The starting design is a helical minibinder of 79 residues that lays its third and fourth helices against a NusB/RsmB/TIM44 domain-containing protein from Ureaplasma diversum.

Target sequence: MRTQWQKRVKLFQFSYAFLQNKNDPLKMVENALLHFDFSDEWLKAAEFVIAECDQIINLIKPFLNTNWSWERLSLVDRSLLIAAYAESIIIKTPKDVLIDQTIITAKNFGDAISFQYINAILDRLIK

Starting binder: NEVEEKAEELIEFLRRRFGMDTDDLDELIEAATDGSSTKLLVIIFRIMRKYKKKKKKKSSSDKHKLAKAAAELIIALSQ

Structure prediction before any mutation:
């Protein structure tokens, strides 16, 4: 049985691959079906990311600073935010745990722009 | 036509290996008709969730066959 952290990291990686291949339907479908194995509510969270990706992005945009845009965020940052939101809705991980764990994921993947910025966005986005 | 053939192949695989009710079929046909790869993924993920496979040792082979059937439909839709 995988830990919650491992499942959370997998949802982040799934979101990253989905965003990366959004303009290549073949790669998008192949990666989603071959490289990710979800169970339980985490499969529902992945389904939610696919189905609601654009709406999630629109919910995040108002919390970006006036000098930032969605397009300026790295793919890592976008994926962290989308996966965190999906987890909050589907898995219902408590806000403080969700934010802390998202920062841990960001540290492990090294490309996040700022832990404080990610924290600030999630604090406003989640409940 | 080729889209219909590939959709039927994917439908038959999903029905045989997982299951499929009338609503699942309608959604899958709609996804194929719309040419939407995201709608296709959504219904595939939902079918996998609703009809959990119980046999352990064939899940890797099933994943490859599912991905191939879905890929062939996507290729047909792009033509």
């Amino acid at each position: 049985m995988r830990t919650q952290w491992q499942k959370r990291v997998k949802l982040f990686q799934f979101s990253y691959a989905f965003l990366q291949n959004k303009n290549d339907p073949l790669k998008m479908v192949e990666n989603a079906l071959l490289h990710f194995d979800f169970s339980d509510e985490w499969l529902k969270a992945a389904e939610f990311v696919i189905a609601e990706c654009d709406q999630i992005i629109n919910l995040i945009k108002p919390f970006l600073n006036t000098n930032w845009s969605w397009e300026r965020l790295s793919l890592v940052d976008r994926s962290l935010l989308i996966a965190a939101y999906a987890e909050s809705i589907i898995i219902k991980t408590p806000k403080d745990v969700l934010i802390d764990q998202t920062i841990i994921t960001a540290k492990n993947f090294g490309d996040a722009i700022s832990f404080q910025y990610i924290n600030a966005i999630l604090d406003r986005l989640i409940k | 036509n080729e889209v219909e053939e590939k959709a039927e192949e994917l439908i038959e695989f999903l029905r045989r290996r997982f299951g499929m009710d009338t609503d699942d079929l309608d959604e899958l046909i709609e996804a194929a008709t719309d040419g939407s790869s995201t709608k296709l993924l959504v219904i595939i993920f939902r079918i996998m969730r609703k009809y959990k496979k119980k046999k352990k040792k064939k899940s890797s082979s099933d994943k490859h066959k599912l991905a191939k059937a879905a890929a062939e439909l996507i290729i047909a839709l792009s033509q």

On helix 3, binder L41 and F45 cover a hydrophobic patch that includes target A32, L33 and I50, while binder R46, R49 and K52 pair with the target's acidic E47 and D40. Helix 4 follows the target from P25 to L34.

All structures and outcomes here are computed predictions, and none comes from an experiment. Each candidate changes the best binder so far, called the parent sequence.

## Position 37

Binder S37 rests against target P25. What happens with S to N at position 37?

The candidate ranks far lower. Asparagine only grazes target P25 and M28, and binder L41 loses target A32 and L33. The larger side chain may disturb the packing nearby.

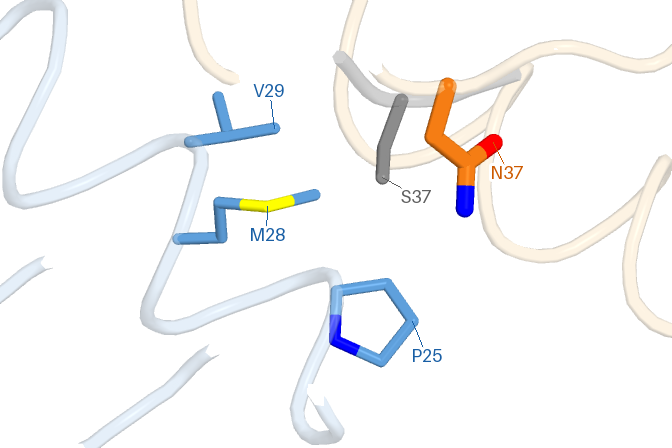
S to N at position 37 beside target P25, M28 and V29, with the old side chain gray, the new one orange and target residues blue. In every panel, a dashed line is a polar contact in that particular model; the text goes by what most predictions agree on, which may be fewer bonds.

## Positions 45, 46 and 71

Binder F45 spans the hydrophobic patch, R46 forms a salt bridge with target E47, and A71 touches target E30. How do F to Y at position 45, R to Q at position 46 and A to G at position 71 fare?

The calculation disfavors them. In a shifted pose, tyrosine hydrogen-bonds to the backbone of target F36 but leaves F14 and A32. Glutamine hydrogen-bonds to target E47, and glycine makes little contact. The new bonds probably cannot repay the lost packing and charge pairing.

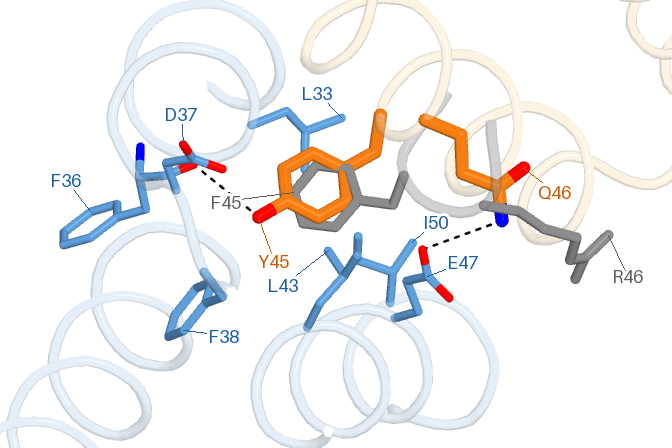
F to Y at position 45 and R to Q at position 46, with target L33, F36 and E47.

## Positions 46, 66 and 67

Binder R46, L66 and A67 meet target E47, L33 and L34, respectively. What about R to H at position 46, L to K at position 66 and A to V at position 67?

This candidate ranks far lower, and its placement is uncertain. Losing a salt bridge or putting a charge against leucine could be responsible.

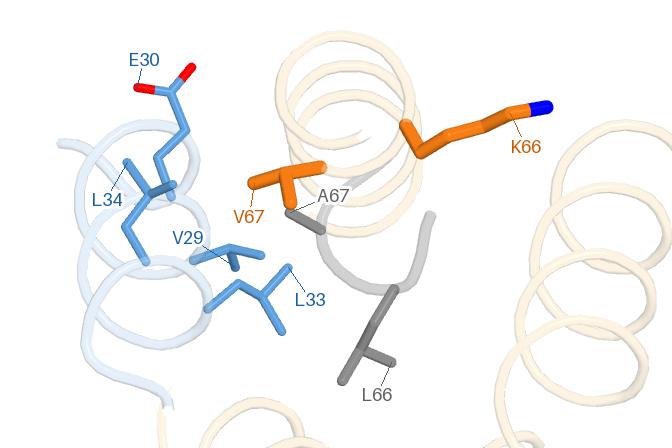
A to V at position 67 and L to K at position 66, near target V29, L33 and L34.

## Positions 42, 45 and 67

Binder V42 touches target I50 and A51, F45 covers the patch, and A67 meets target L34. Where do V to I at position 42, F to M at position 45 and A to V at position 67 lead?

The candidate ranks higher and becomes the parent sequence. The pose shifts, with isoleucine against target E47 and I50, and methionine retaining F14, A32, L33 and I50. Valine extends to target V29, E30 and L33 as well as L34. Hydrophobic packing may be better shared between the helices, though no single change can take the credit.

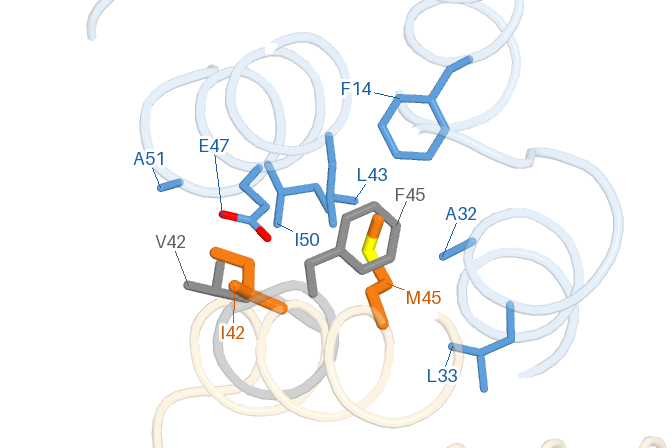
F to M at position 45 and V to I at position 42, with target F14, L33, E47 and I50.

## Positions 38, 39 and 55

Binder T38 lies against target I50, while binder K39 and K55 have no lasting partner. What follows from T to N at position 38, K to M at position 39 and K to G at position 55?

The calculation favors the set, and all three carry forward. Asparagine keeps its contact with target I50 and adds a hydrogen bond to its backbone. That plausibly anchors helix 3, although the other changes may contribute.

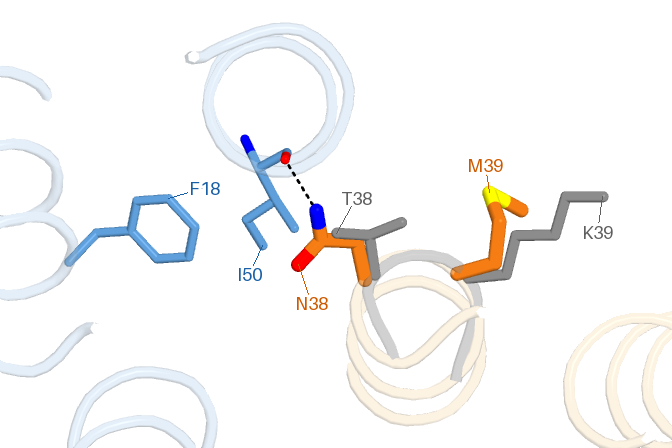
T to N at position 38 and K to M at position 39, with target F18 and I50.

## Positions 41, 49 and 63

Binder L41 sits among target V29, A32 and I50; binder R49 and K63 touch target L43 and L34. How do L to R at position 41, R to F at position 49 and K to E at position 63 rank?

They rank far lower, with no reliable pose. Burying arginine's charge in the hydrophobic patch is one likely cost.

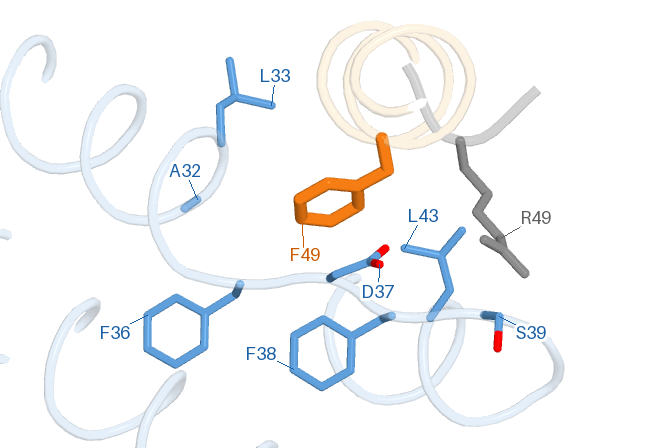
R to F at position 49, near target D37, F38 and L43.

## Position 66

Binder L66 leans on target L33. Does L to I at position 66 matter?

It does: the candidate ranks lower. Isoleucine scarcely reaches target L33, suggesting that leucine's shape counts as well as its hydrophobicity.

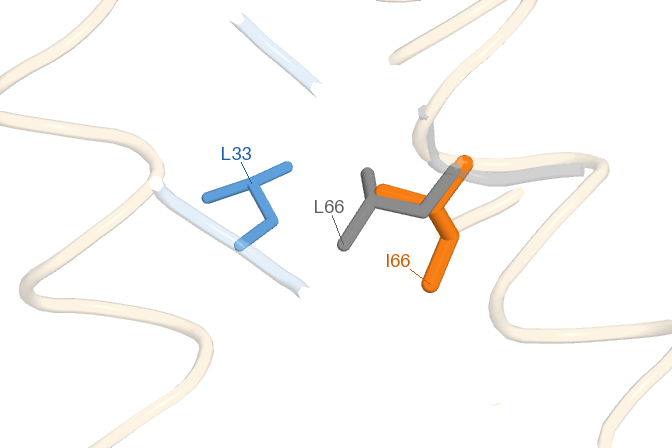
L to I at position 66, beside target L33.

## Positions 41, 52 and 66

Binder L41 occupies the patch, K52 pairs with target D37, and L66 meets target L33. What comes of L to F at position 41, K to Y at position 52 and L to M at position 66?

The calculation strongly disfavors them. Phenylalanine trades target V29 for M28, tyrosine touches target F36 in place of the salt bridge, and methionine finds no steady partner. Binder I44 and M45 also lose target L33, so weaker packing there may be part of the cause.

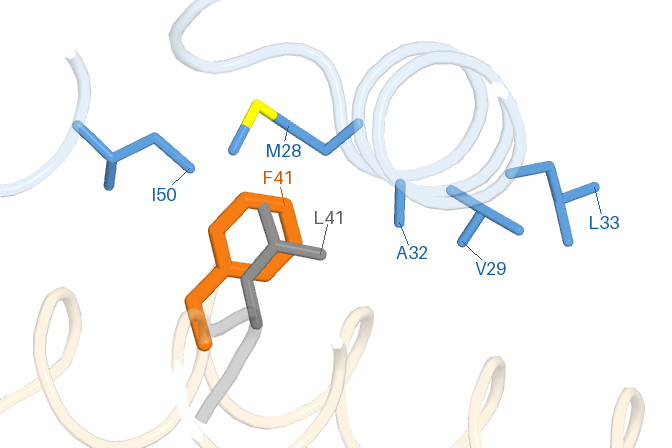
L to F at position 41, among target M28, V29, A32 and I50.

## Positions 41, 52 and 75

Binder L41 and K52 hold those same contacts, and I75 touches target P25. What of L to N at position 41, K to R at position 52 and I to V at position 75?

The candidate ranks far lower and cannot be placed with confidence. A polar asparagine in the hydrophobic patch is a reasonable suspect, though it is not tested alone.

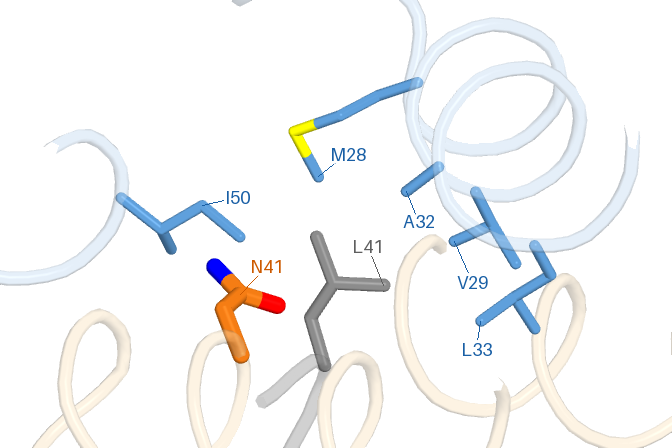
L to N at position 41, laid onto the parent's pose near target V29, A32 and I50.

## Position 70

Binder A70 just brushes target V29. What does A to T at position 70 do?

It ranks higher and joins the parent sequence. Threonine settles against target V29, probably filling a small gap, even as some contacts elsewhere are lost.

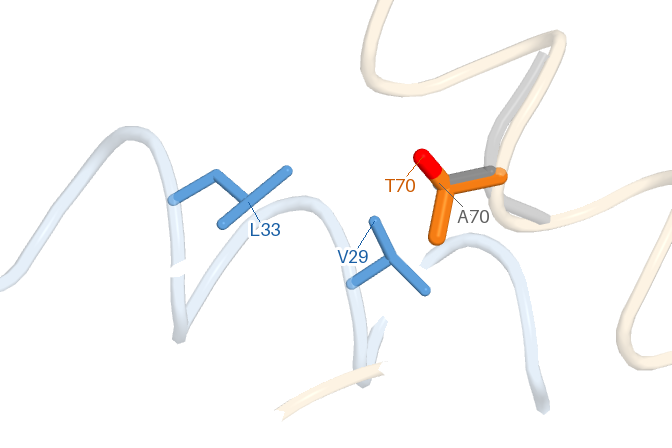
A to T at position 70, with target V29 and L33.

## Positions 42, 46 and 52

Binder I42 touches target E47, I50 and A51, while binder R46 and K52 pair with target E47 and D37. How do I to F at position 42, R to L at position 46 and K to G at position 52 fare?

They are heavily disfavored, and no dependable pose emerges. Removing salt bridges while adding a bulky ring may be more than helix 3 can accommodate.

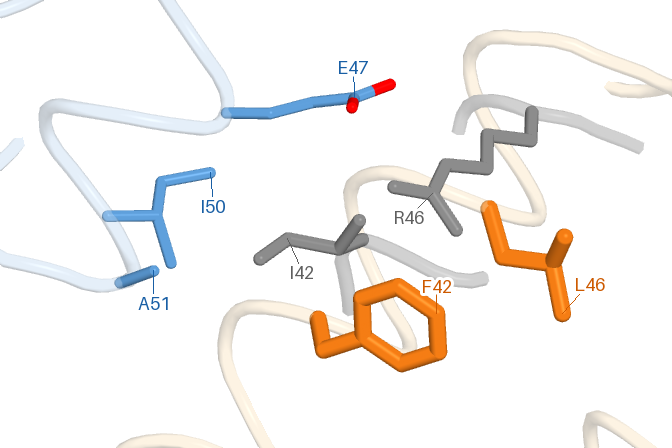
I to F at position 42 and R to L at position 46, laid onto the parent's pose near target E47, I50 and A51.

## Position 70 again

Binder T70 now rests on target V29. Where does T to Y at position 70 rank?

It ranks far lower. Tyrosine still touches target V29, but binder L41 and I42 lose contacts while M45 gains others. The site seems to suit a modest side chain, with a large ring unsettling the interface.

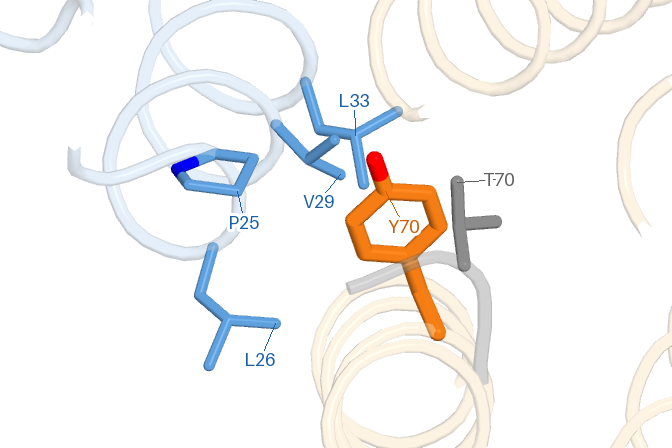
T to Y at position 70, with target P25, L26, V29 and L33.

## Positions 40, 51 and 54

Binder L40, Y51 and K54 make no sustained contact with the target. What happens with L to V at position 40, Y to S at position 51 and K to D at position 54?

The candidate ranks higher, and all three are kept. The new residues also lack steady partners, but binder M45 gains target F14, and binder R49 gains target S39 and a hydrogen bond to the backbone of F38. The effect may be indirect; the contacts do not show how it arises.

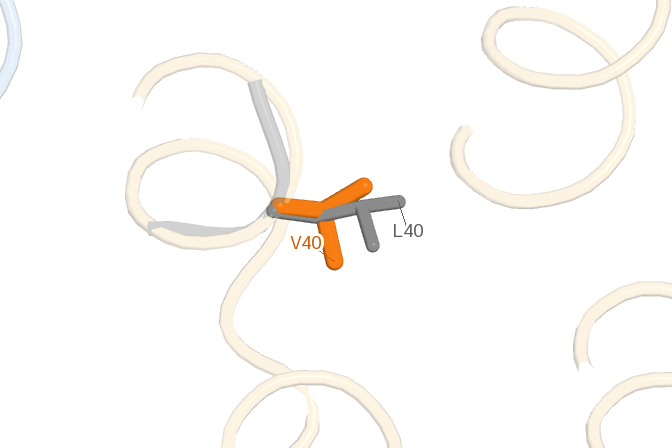
L to V at position 40, with no target residue close enough to draw.

## Positions 42, 46 and 49

Binder I42 and R46 both meet target E47, while binder R49 forms salt bridges with target D37 and D40. What results from I to T at position 42, R to N at position 46 and R to P at position 49?

The calculation disfavors this candidate. Threonine keeps target E47 and I50 but loses A51, asparagine hydrogen-bonds to E47, and proline has no stable contact. Binder K52 and K53 lose their salt bridges too, perhaps because proline distorts the helix.

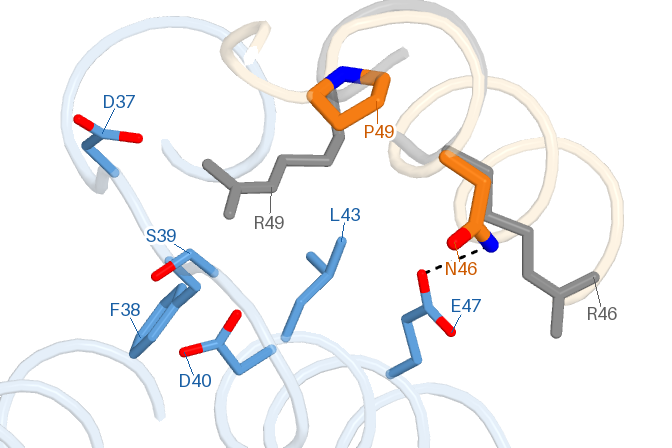
R to P at position 49 and R to N at position 46, with target D37, D40 and E47.

## Position 64

Binder H64 lies against target L34. Does H to Q at position 64 matter?

The candidate ranks about level, and the parent sequence stays. Glutamine only skims target E30 and L34, which suggests that histidine's contact contributes little.

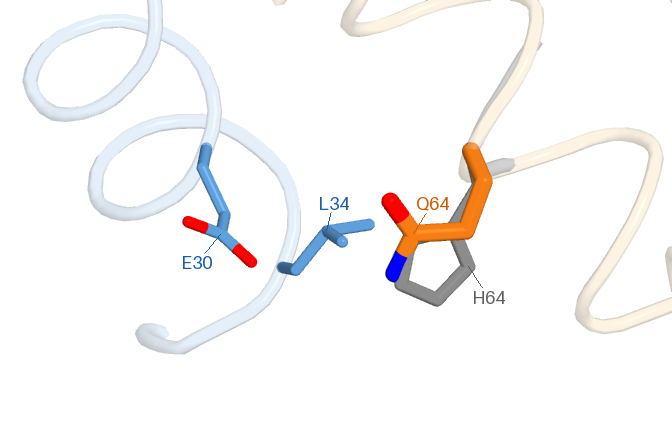
H to Q at position 64, beside target E30 and L34.

## Positions 49, 52 and 66

Binder R49 pairs with target D37 and D40, K52 with target D37, and L66 touches target L33. How do R to M at position 49, K to Q at position 52 and L to G at position 66 fare?

They rank far lower. Methionine touches target F38 and L43 but cannot form salt bridges, and neither glutamine nor glycine holds a contact. Lost charge pairing and lost packing probably both contribute.

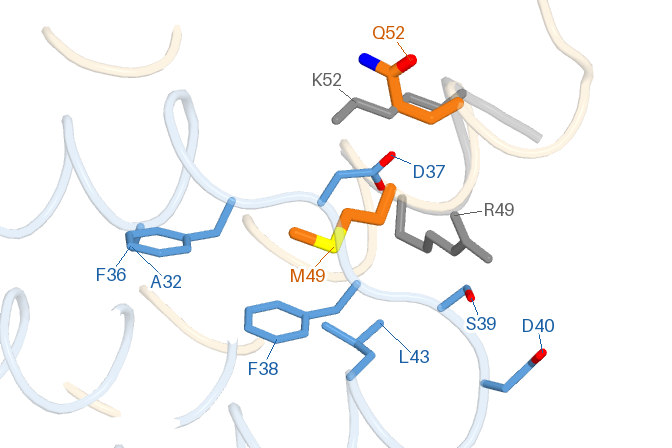
R to M at position 49 and K to Q at position 52, with target D37, F38, D40 and L43.

## What the target wants

The best design is the candidate changed at positions 40, 51 and 54, which also inherits N38, M39, I42, M45, G55, V67 and T70. It ranks far higher than the start, and its interface is confidently predicted.

Final binder: NEVEEKAEELIEFLRRRFGMDTDDLDELIEAATDGSSNMVLIIIMRIMRKSKKDGKKKSSSDKHKLVKATAELIIALSQ

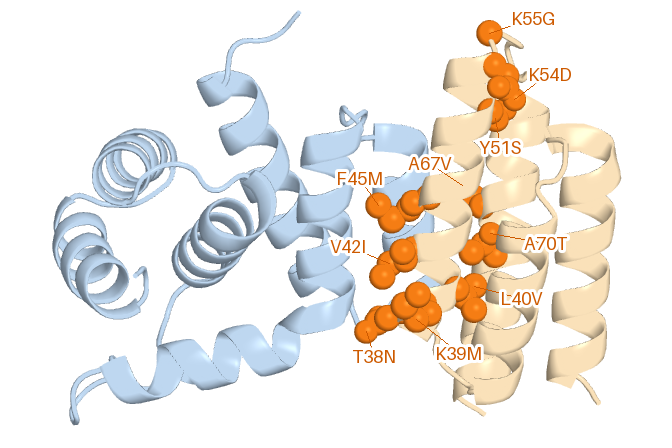
The final complex, with the target pale blue, the binder pale orange and side chains that differ from the start as orange spheres.

The predictions favor a hydrophobic center, with binder L41, I42 and M45 covering the surface around target A32, L33 and I50. Beside it, binder N38 offers a hydrogen bond to the target backbone. On helix 4, they favor leucine at 66 against target L33, and compact, branched V67 and T70 against target V29. Of these preferences, only those at 66 and 70 rest on single changes.

Along the acidic rim, the predictions favor positive side chains: binder R46 for target E47, and binder R49, K52 and K53 for target D37 and D40.

They disfavor asparagine at binder position 37, isoleucine at 66 and tyrosine at 70, along with combinations that put a charged, polar or aromatic residue at 41 or strip away the rim's salt bridges.